User: The target is a transcriptional regulatory protein from Gammaproteobacteria, possibly one domain of it, and the binder is a nanobody. Where do they meet?

Target sequence: MSNKIRTLVVEDKLELAQMVGAYIEKNACYELVGIASNLADARFMHNTLRPELIILDNYLPDGSGIDWLRRLRSEQSQNVDVIMMTAAADAQTVTSGIRLGAFDYLIKPLALTSFNDVLHRFRDYHRTISSKTKFKQSEINRVYGVRRDPKVIDELPKNIDPITLQRVMGEFENNQPQTSDSVGKQIGVSKTTARRYLEYAVTMGFLEANINHGSIGRPTRQYTRNMKEYNEPQAQR

Starting nanobody: QVQLVESGGGLVQAGGSLRLSCAASGFTDSILRMAWYRQAPGKEREWVAAIRLSDGETKYADSVKGRFTISRDNAKNTVYLQMNSLKPEDTAVYYCYVVSESSYWGQGTQVTVSA

Predicted starting complex, target first:
């Protein structure tokens, strides 16, 4: 009956939390049981809602997600799986997530294909570990391969630097419209360079581009976060 | 800005009925899920019933199946819990629960079922 993976989202950026929640709610394999915007609420909801999966940001108003993950692993409640979803990309934080047994670690800004891939791999992992009381070596090998197969994440084009793309996408965390000129000034690149990254993000579905017909002058191209991508049902591969 | 206003609780004899309602206001994003939870004295808060807004699917805890009905006013963000054939074991504070961009809990309304 309840074959869906019961999932709690922990994210303090409300617009991102809504987008992630809507993706999960529309996925036939998942059930969204709650969204917490801080660790106090996350701890309460973990105990009350009993999720099987937590999608966890590290930077929260009342502490770090990694510290909470450490506590979860030290306590008797050892069943919950965790996927980190965070801007934190430093080696110490990433390594802590690995050593504390997070299923995967998603670095913001979220690529749709990366998020869909992680959910697909987690579903396979979850079904395998939930269906068995004993494992053969080949099954163990497959479970560990599902967790660590990076090949399904799309590669970036050669003219797109991942660090610069992350900085560009960071300018949309508050979901305010931007132009290539404003992004270029904010991150310290030329307008032409900023436009190249912004148009790539539009092509990948992370942003929308619109024409602003302001008061005077040429219409300008504005970019906003693509809310529709986060809310669309996920396709199976 | 978000407000959940619960009503309909009270004292009732075993076998009686109550109808709880929860009016949700102040939401700017789509509501994804609405539910009722309850907490009896000395016990953990437990799930009672839920409705998923994408397809209207309802689910019930085994302890209330056949006696309780969750419903929603499609024109308003209001969820109802019709509670029939009440038992003393149903005595608890009942909480409205709404998931949108975050999870929101109501203040709770007391339901007391006397033997």
């Amino acid at each position: 009956m309840s074959n869906k993976i019961r999932t709690l989202v922990v994210e303090d950026k409300l617009e991102l939390a809504q987008m992630v929640g809507a993706y999960i709610e529309k996925n036939a394999c998942y059930e969204l049981v709650g969204i917490a915007s801080n660790l106090a609420d996350a701890r309460f909801m973990h105990n009350t809602l009993r999720p099987e999966l937590i999608i966890l940001d590290n930077y929260l108003p009342d502490g770090s997600g990694i510290d909470w993950l450490r506590r979860l692993r030290s306590e008797q409640s050892q069943n919950v799986d965790v996927i980190m979803m965070t801007a934190a990309a430093d080696a110490q934080t990433v390594t802590s997530g690995i050593r504390l047994g997070a299923f995967d670690y998603l670095i913001k800004p979220l690529a749709l294909t990366s998020f869909n891939d992680v959910l697909h791999r987690f579903r396979d992992y979850h079904r395998t570990i939930s269906s068995k009381t004993k494992f053969k070596q080949s099954e163990i090998n497959r479970v560990y391969g599902v967790r660590r197969d990076p090949k399904v994440i799309d590669e970036l084009p050669k003219n797109i630097d991942p660090i610069t793309l992350q900085r560009v996408m960071g300018e949309f965390e508050n979901n305010q419209p931007q132009t290539s000129d404003s992004v270029g000034k904010q991150i310290g690149v030329s307008k032409t360079t900023a436009r190249r990254y912004l148009e790539y993000a539009v092509t990948m579905g992370f942003l929308e581009a619109n024409i602003n017909h302001g008061s005077i002058g040429r219409p300008t191209r504005q970019y906003t976060r693509n809310m529709k991508e986060y809310n669309e049902p996920q396709a199976q591969r | 800005q978000v407000q959940l206003v619960e009503s309909g609780g009270g004292l009732v004899q075993a076998g009686g009925s109550l109808r709880l309602s929860c009016a949700a206001s102040g939401f700017t994003d789509s509501i994804l899920r609405m539910a009722w939870y309850r907490q009896a004295p000395g016990k953990e808060r437990e799930w009672v019933a839920a409705i998923r807004l994408s397809d209207g699917e309802t689910k019930y805890a085994d302890s209330v199946k056949g006696r309780f009905t969750i419903s929603r006013d499609n024109a308003k963000n209001t969820v109802y819990l019709q509670m029939n054939s009440l038992k003393p074991e149903d005595t608890a504070v009942y909480y409205c629960y709404v998931v949108s961009e975050s999870s929101y809990w109501g203040q709770g309304t007391q339901v007391t079922v006397s033997a």

Expert: The modelled site centres on a target strand running from Glu31 to Ile35. One flanking helix carries Leu14, Gln18 and Glu25, and another carries Asp41, Met45 and Leu49. All structures and binding effects here are computed, not measured. Numbering is sequential along each chain rather than by an antibody scheme.

User: What does the first step, K59N, do?

Expert: Lys59 in the binder's CDR2 forms a salt bridge with target Glu31. The mutant scores about level with the starting design, so lysine stays. Asn59 makes no lasting contact, which suggests that this bridge is dispensable, perhaps because binder Arg33 also pairs with that glutamate.

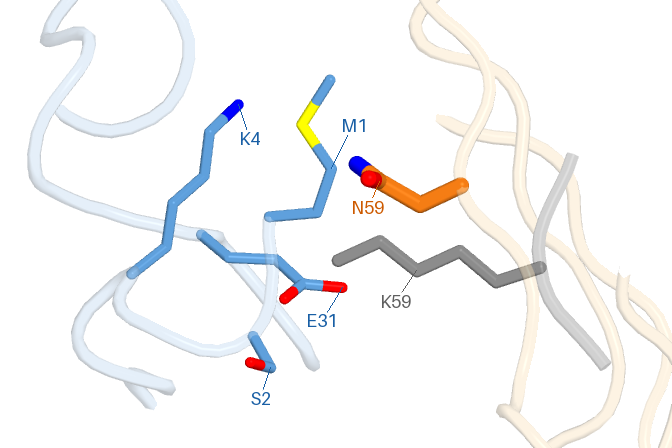
K59N near target Lys4 and Glu31, with the old side chain gray, the new one orange and target residues blue. Here and below, any dashes link polar atoms that lie close in one sampled model; the text follows the consensus of the predictions, so the two can differ.

User: And S102E, in CDR3?

Expert: Ser102 hydrogen-bonds to the backbone of target Ile35. With glutamate, the nanobody is predicted to bind far worse, and the mutation is dropped. No reliable pose emerges, but a negative charge may be unwelcome near target Asp41.

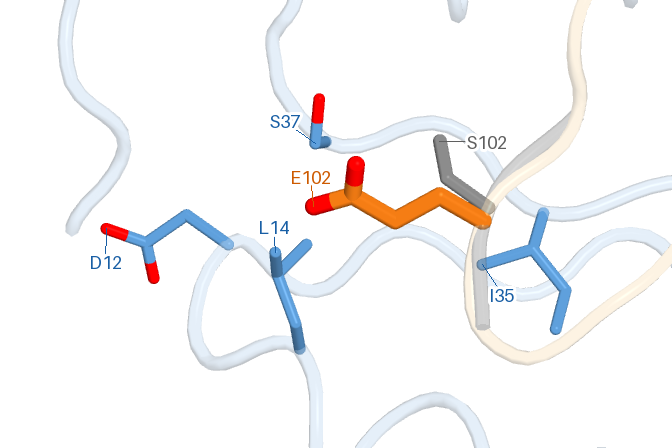
S102E overlaid on the earlier pose, with target Asp12, Leu14, Ile35 and Ser37.

User: What about S103N next door?

Expert: Ser103 hydrogen-bonds to the backbone of target Ile35 through both its own backbone and its hydroxyl, and rests against target Met45. The modelled interaction gets much weaker, so serine stays. The mutant's placement is uncertain; a longer amide probably fits poorly where the two backbones come so close.

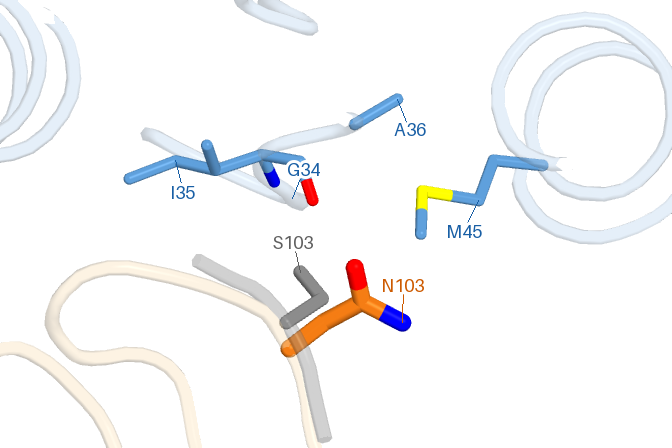
S103N with target Gly34, Ile35, Ala36 and Met45.

User: How does Y97W fare?

Expert: Tyr97 in CDR3 makes a hydrogen bond to the backbone of target Val33. Tryptophan underperforms badly in silico and is discarded. There is no trustworthy pose to inspect, but the larger ring lacks the hydroxyl and presumably cannot reproduce that bond.

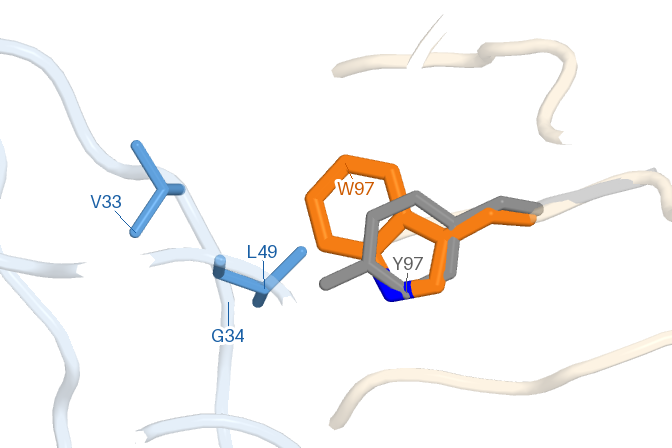
Y97W superimposed on the earlier pose, with target Val33, Gly34 and Leu49.

User: What happens with R52L?

Expert: Arg52 in CDR2 lies against target Glu25 and forms a salt bridge with it, though it also sits near the like charge of target Lys4. The mutant scores far below the starting design, so arginine remains. The complex is too uncertain to read, but leucine may be too short and nonpolar for this charged patch.

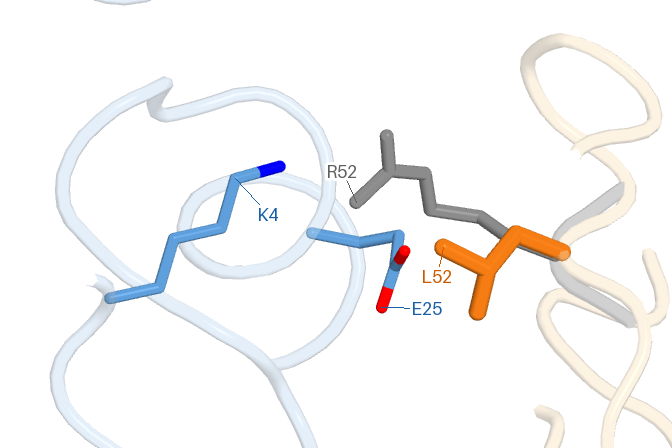
R52L placed on the earlier pose, beside target Lys4 and Glu25.

User: And S102R?

Expert: This again replaces the serine bonded to the backbone of target Ile35. The nanobody is predicted to bind far more tightly and becomes the best design so far. Arg102 only grazes target Ile35 and Ser37, so its contacts do not explain the gain. The contrast with glutamate hints that charge plays a part.

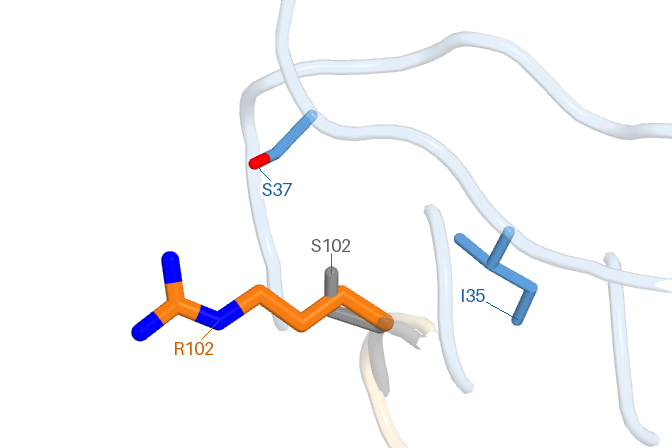
S102R beside target Ile35 and Ser37.

User: With Arg102 carried forward, what do D29I, L32R and S100D do together?

Expert: In CDR1, Asp29 touches target Gln18, while binder Leu32 nestles against target Gly21, Ala22 and Leu32. Ser100 in CDR3 just brushes target Gln18 and Ile35. The combination is predicted to bind much worse and is set aside. It yields no dependable pose. Putting arginine into a nonpolar patch could be costly, but no single mutation can be blamed.

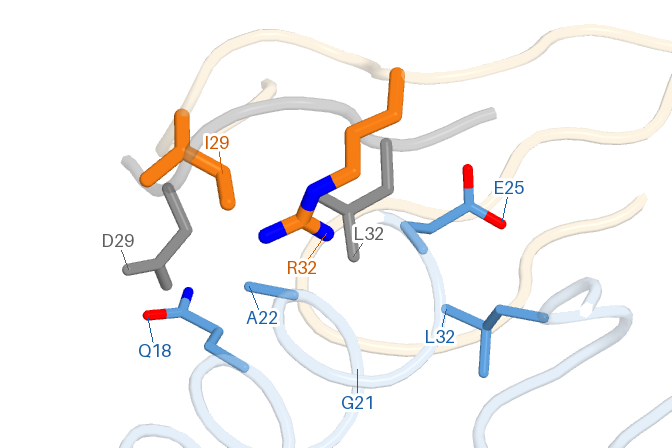
L32R and D29I with target Gln18, Gly21, Ala22, Glu25 and Leu32.

User: What does Y97P do?

Expert: Tyr97 now touches target Leu49 as well as bonding to the backbone of target Val33. Proline scores far below the best design so far, so tyrosine stays. Pro97 has no stable contact, and binder Trp105 loses its contact with target Thr48. Both replacements suggest that tyrosine's particular reach and hydroxyl matter here.

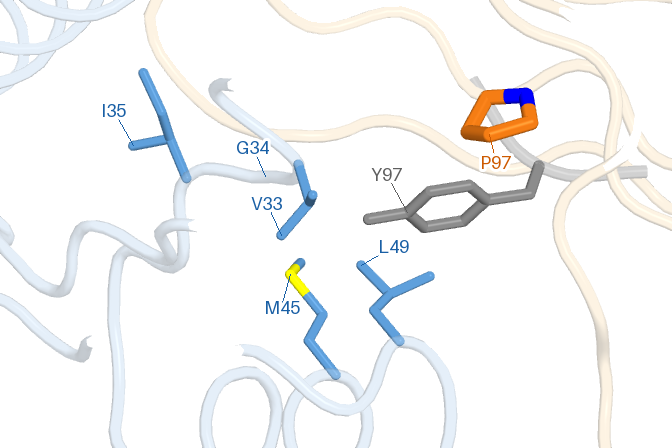
Y97P with target Val33, Gly34, Ile35, Met45 and Leu49.

User: How about L32V, R52Y and S103N in one step?

Expert: Binder Leu32 sits on target Gly21, Ala22 and Leu32, Arg52 pairs with target Glu25, and Ser103 meets target Ile35 and Met45. The modelled interaction becomes far weaker, and none of the three is kept. No convincing pose forms. S103N is already damaging alone and could account for this, leaving the other two unresolved.

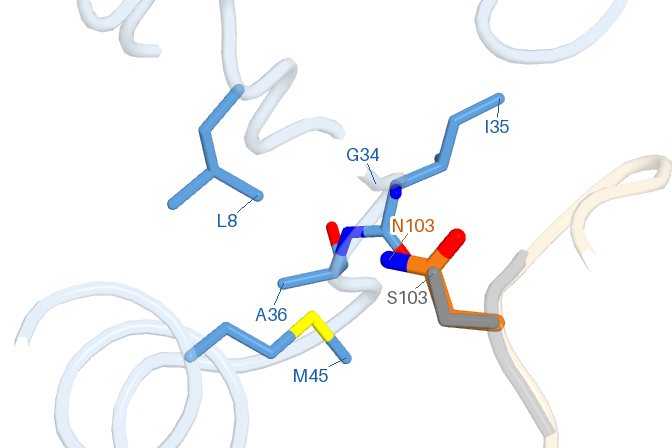
S103N from this variant overlaid on the earlier pose, with target Gly34, Ile35 and Met45.

User: And L32H by itself?

Expert: The binder's leucine covers that same patch of target Gly21, Ala22 and Leu32. The histidine variant is predicted to bind more weakly, so leucine is retained. His32 hydrogen-bonds to target Gln18 and touches it along with target Ala22 and Leu32, while binder Arg45 gains contact with target Phe44. The Gly21 contact is gone, however, and a polar ring probably suits this nonpolar surface less well.

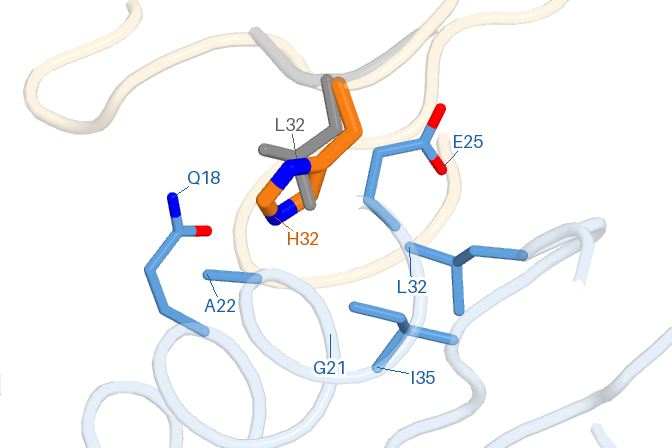
L32H among target Gln18, Gly21, Ala22 and Leu32.

User: What comes of R33K, E101D and S103I?

Expert: Arg33 in CDR1 forms a salt bridge with target Glu31 and bonds to the backbone of target Leu32. Glu101 in CDR3 touches target Leu14 and bonds through its backbone to target Gln18, while Ser103 holds target Ile35 and Met45. This variant heavily underperforms in silico and is dropped. Its pose is unreliable. Losing the side-chain bonds from Arg33 and Ser103 to the strand is a plausible cause, though the effects cannot be separated.

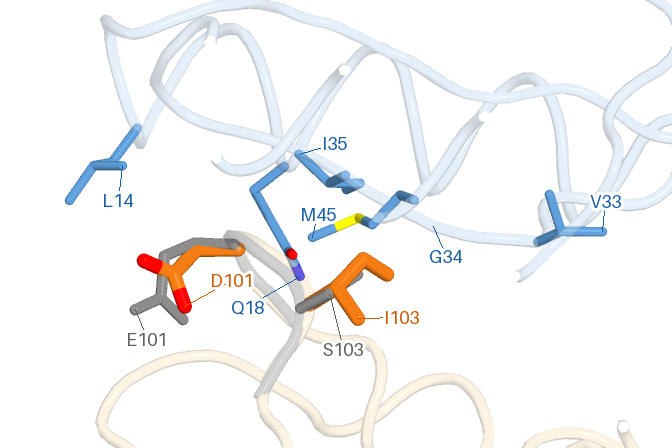
S103I and E101D superimposed on the earlier pose, with target Leu14, Gln18, Ile35 and Met45.

User: What about E101G?

Expert: Glu101 has its side chain on target Leu14 and its backbone bonded to target Gln18. With glycine the nanobody is predicted to bind better, making this the best design so far. The backbone bond survives, and binder Arg102 now settles against target Leu14. Removing a long acidic side chain may free its neighbour to pack there.

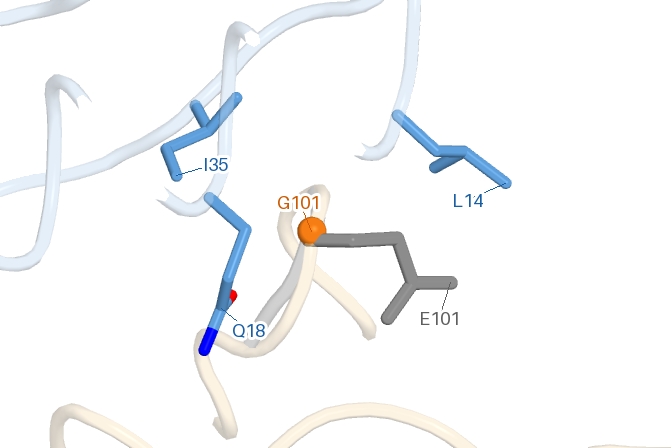
E101G with target Leu14, Gln18 and Ile35.

User: From there, what do D29F, L53I and V99I do?

Expert: Asp29 touches target Gln18, Leu53 in CDR2 has no persistent contact, and Val99 in CDR3 rests on target Ile35. The trio scores above the best design so far, and all three are carried forward. Phe29 spreads over target Leu14, Glu15 and Gln18, Ile99 covers the target strand from Leu32 to Ile35, and Ile53 still lacks a steady partner. Binder Ser30 gains a hydrogen bond to target Gln18, and the salt bridge to target Glu25 passes from Arg52 to Arg33. Broader nonpolar packing likely helps, but no mutation is tested alone.

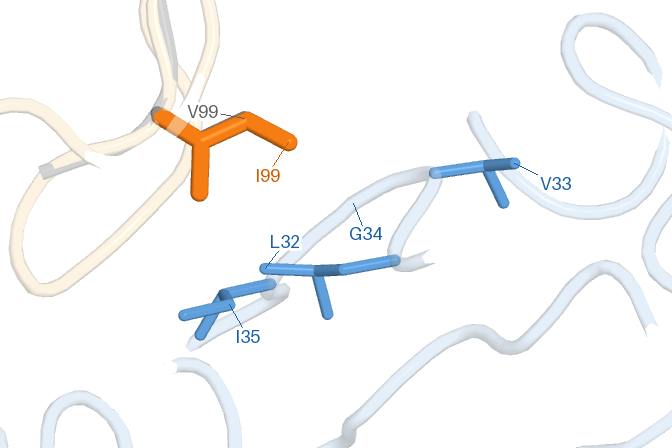
V99I with the old binder overlaid on the new pose, beside target Leu32, Val33, Gly34 and Ile35.

User: And G101S?

Expert: Gly101 offers just its backbone bond to target Gln18. Predicted binding is essentially unchanged, so glycine stays. Ser101 keeps the bond and touches target Leu14, while binder Arg33 loses its packing against target Glu31. Either small residue seems able to supply the backbone contact.

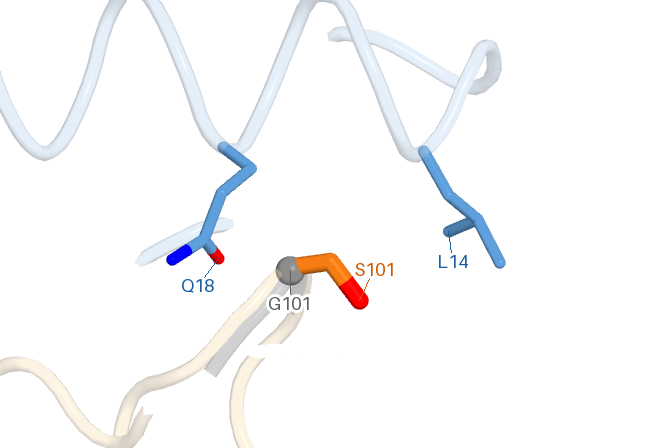
G101S beside target Leu14 and Gln18.

User: How does R102K compare?

Expert: Arg102 now lies on target Leu14 and forms a salt bridge with target Asp41. Lysine scores about the same and is not adopted. It keeps the Leu14 contact without the bridge, suggesting that the bridge adds little.

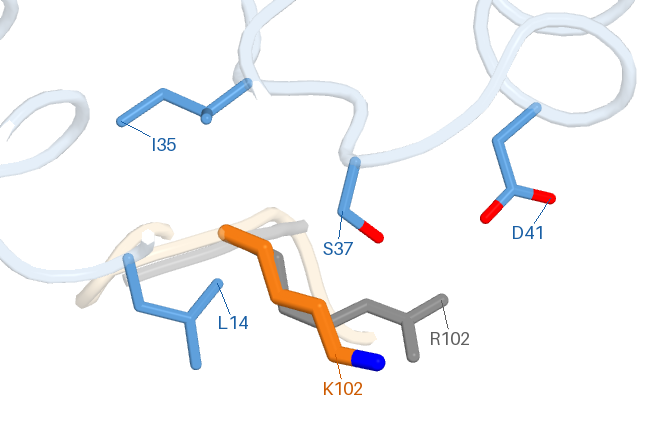
R102K with target Leu14, Ile35, Ser37 and Asp41.

User: What about R102T?

Expert: This swaps the arginine touching target Leu14 and Asp41 for a short, neutral residue. The modelled interaction holds steady, and arginine stays. Thr102 touches target Leu14 and hydrogen-bonds to target Ser37 and the Ile35 backbone. Positive charge thus appears unnecessary in this background, where hydrogen bonds may compensate.

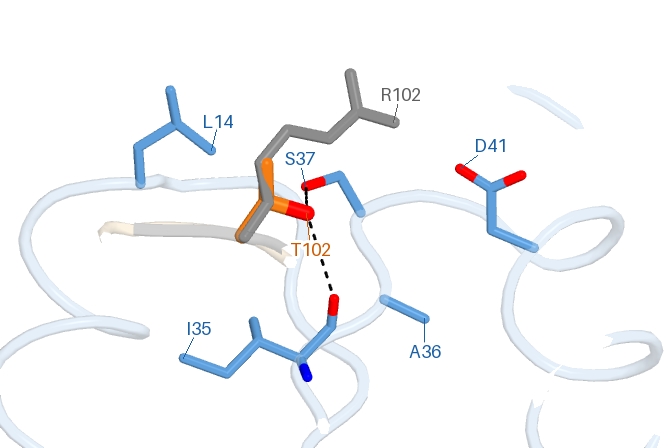
R102T among target Leu14, Ile35, Ser37 and Asp41.

User: And S30K?

Expert: Ser30 in CDR1 bonds to target Gln18 through both backbone and side chain. The mutant is predicted to bind about equally well, so serine remains. Lys30 keeps only the backbone bond, which implies that the hydroxyl contributes little.

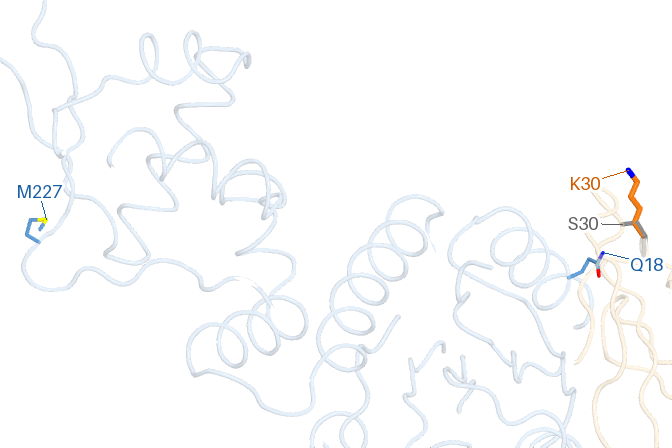
S30K with target Gln18 and Met227.

User: Which design is best overall?

Expert: It is the one carrying D29F, L53I, V99I, E101G and S102R. It is predicted to bind far better than the starting nanobody, with a confidently modelled interface.

Final nanobody: QVQLVESGGGLVQAGGSLRLSCAASGFTFSILRMAWYRQAPGKEREWVAAIRISDGETKYADSVKGRFTISRDNAKNTVYLQMNSLKPEDTAVYYCYVISGRSYWGQGTQVTVSA

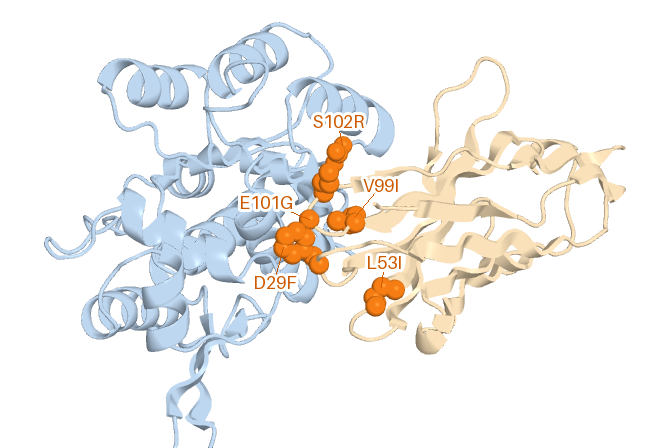
The whole final complex, with the target pale blue, the binder pale orange and side chains that differ from the start as orange spheres.

User: So what does this target want from a binder?

Expert: The predictions favor hydrogen bonds to the backbone of the target strand, made by the binder's Tyr97, a small Ser103 and probably Arg33. Around that core they favor nonpolar packing, with binder Leu32 against target Gly21 and Ala22. Phe29 on the target helix and Ile99 on the strand fit this pattern, though they are supported only as part of a group. Arg52 is preferred to leucine beside target Glu25.

Binder position 101 does best with a small residue, while 102 accepts arginine, lysine or threonine against target Leu14. The side chains of binder Ser30 and Lys59 seem to matter little. The predictions argue against glutamate at 102, larger residues at 103, polar or charged residues at 32, and replacing the tyrosine at 97.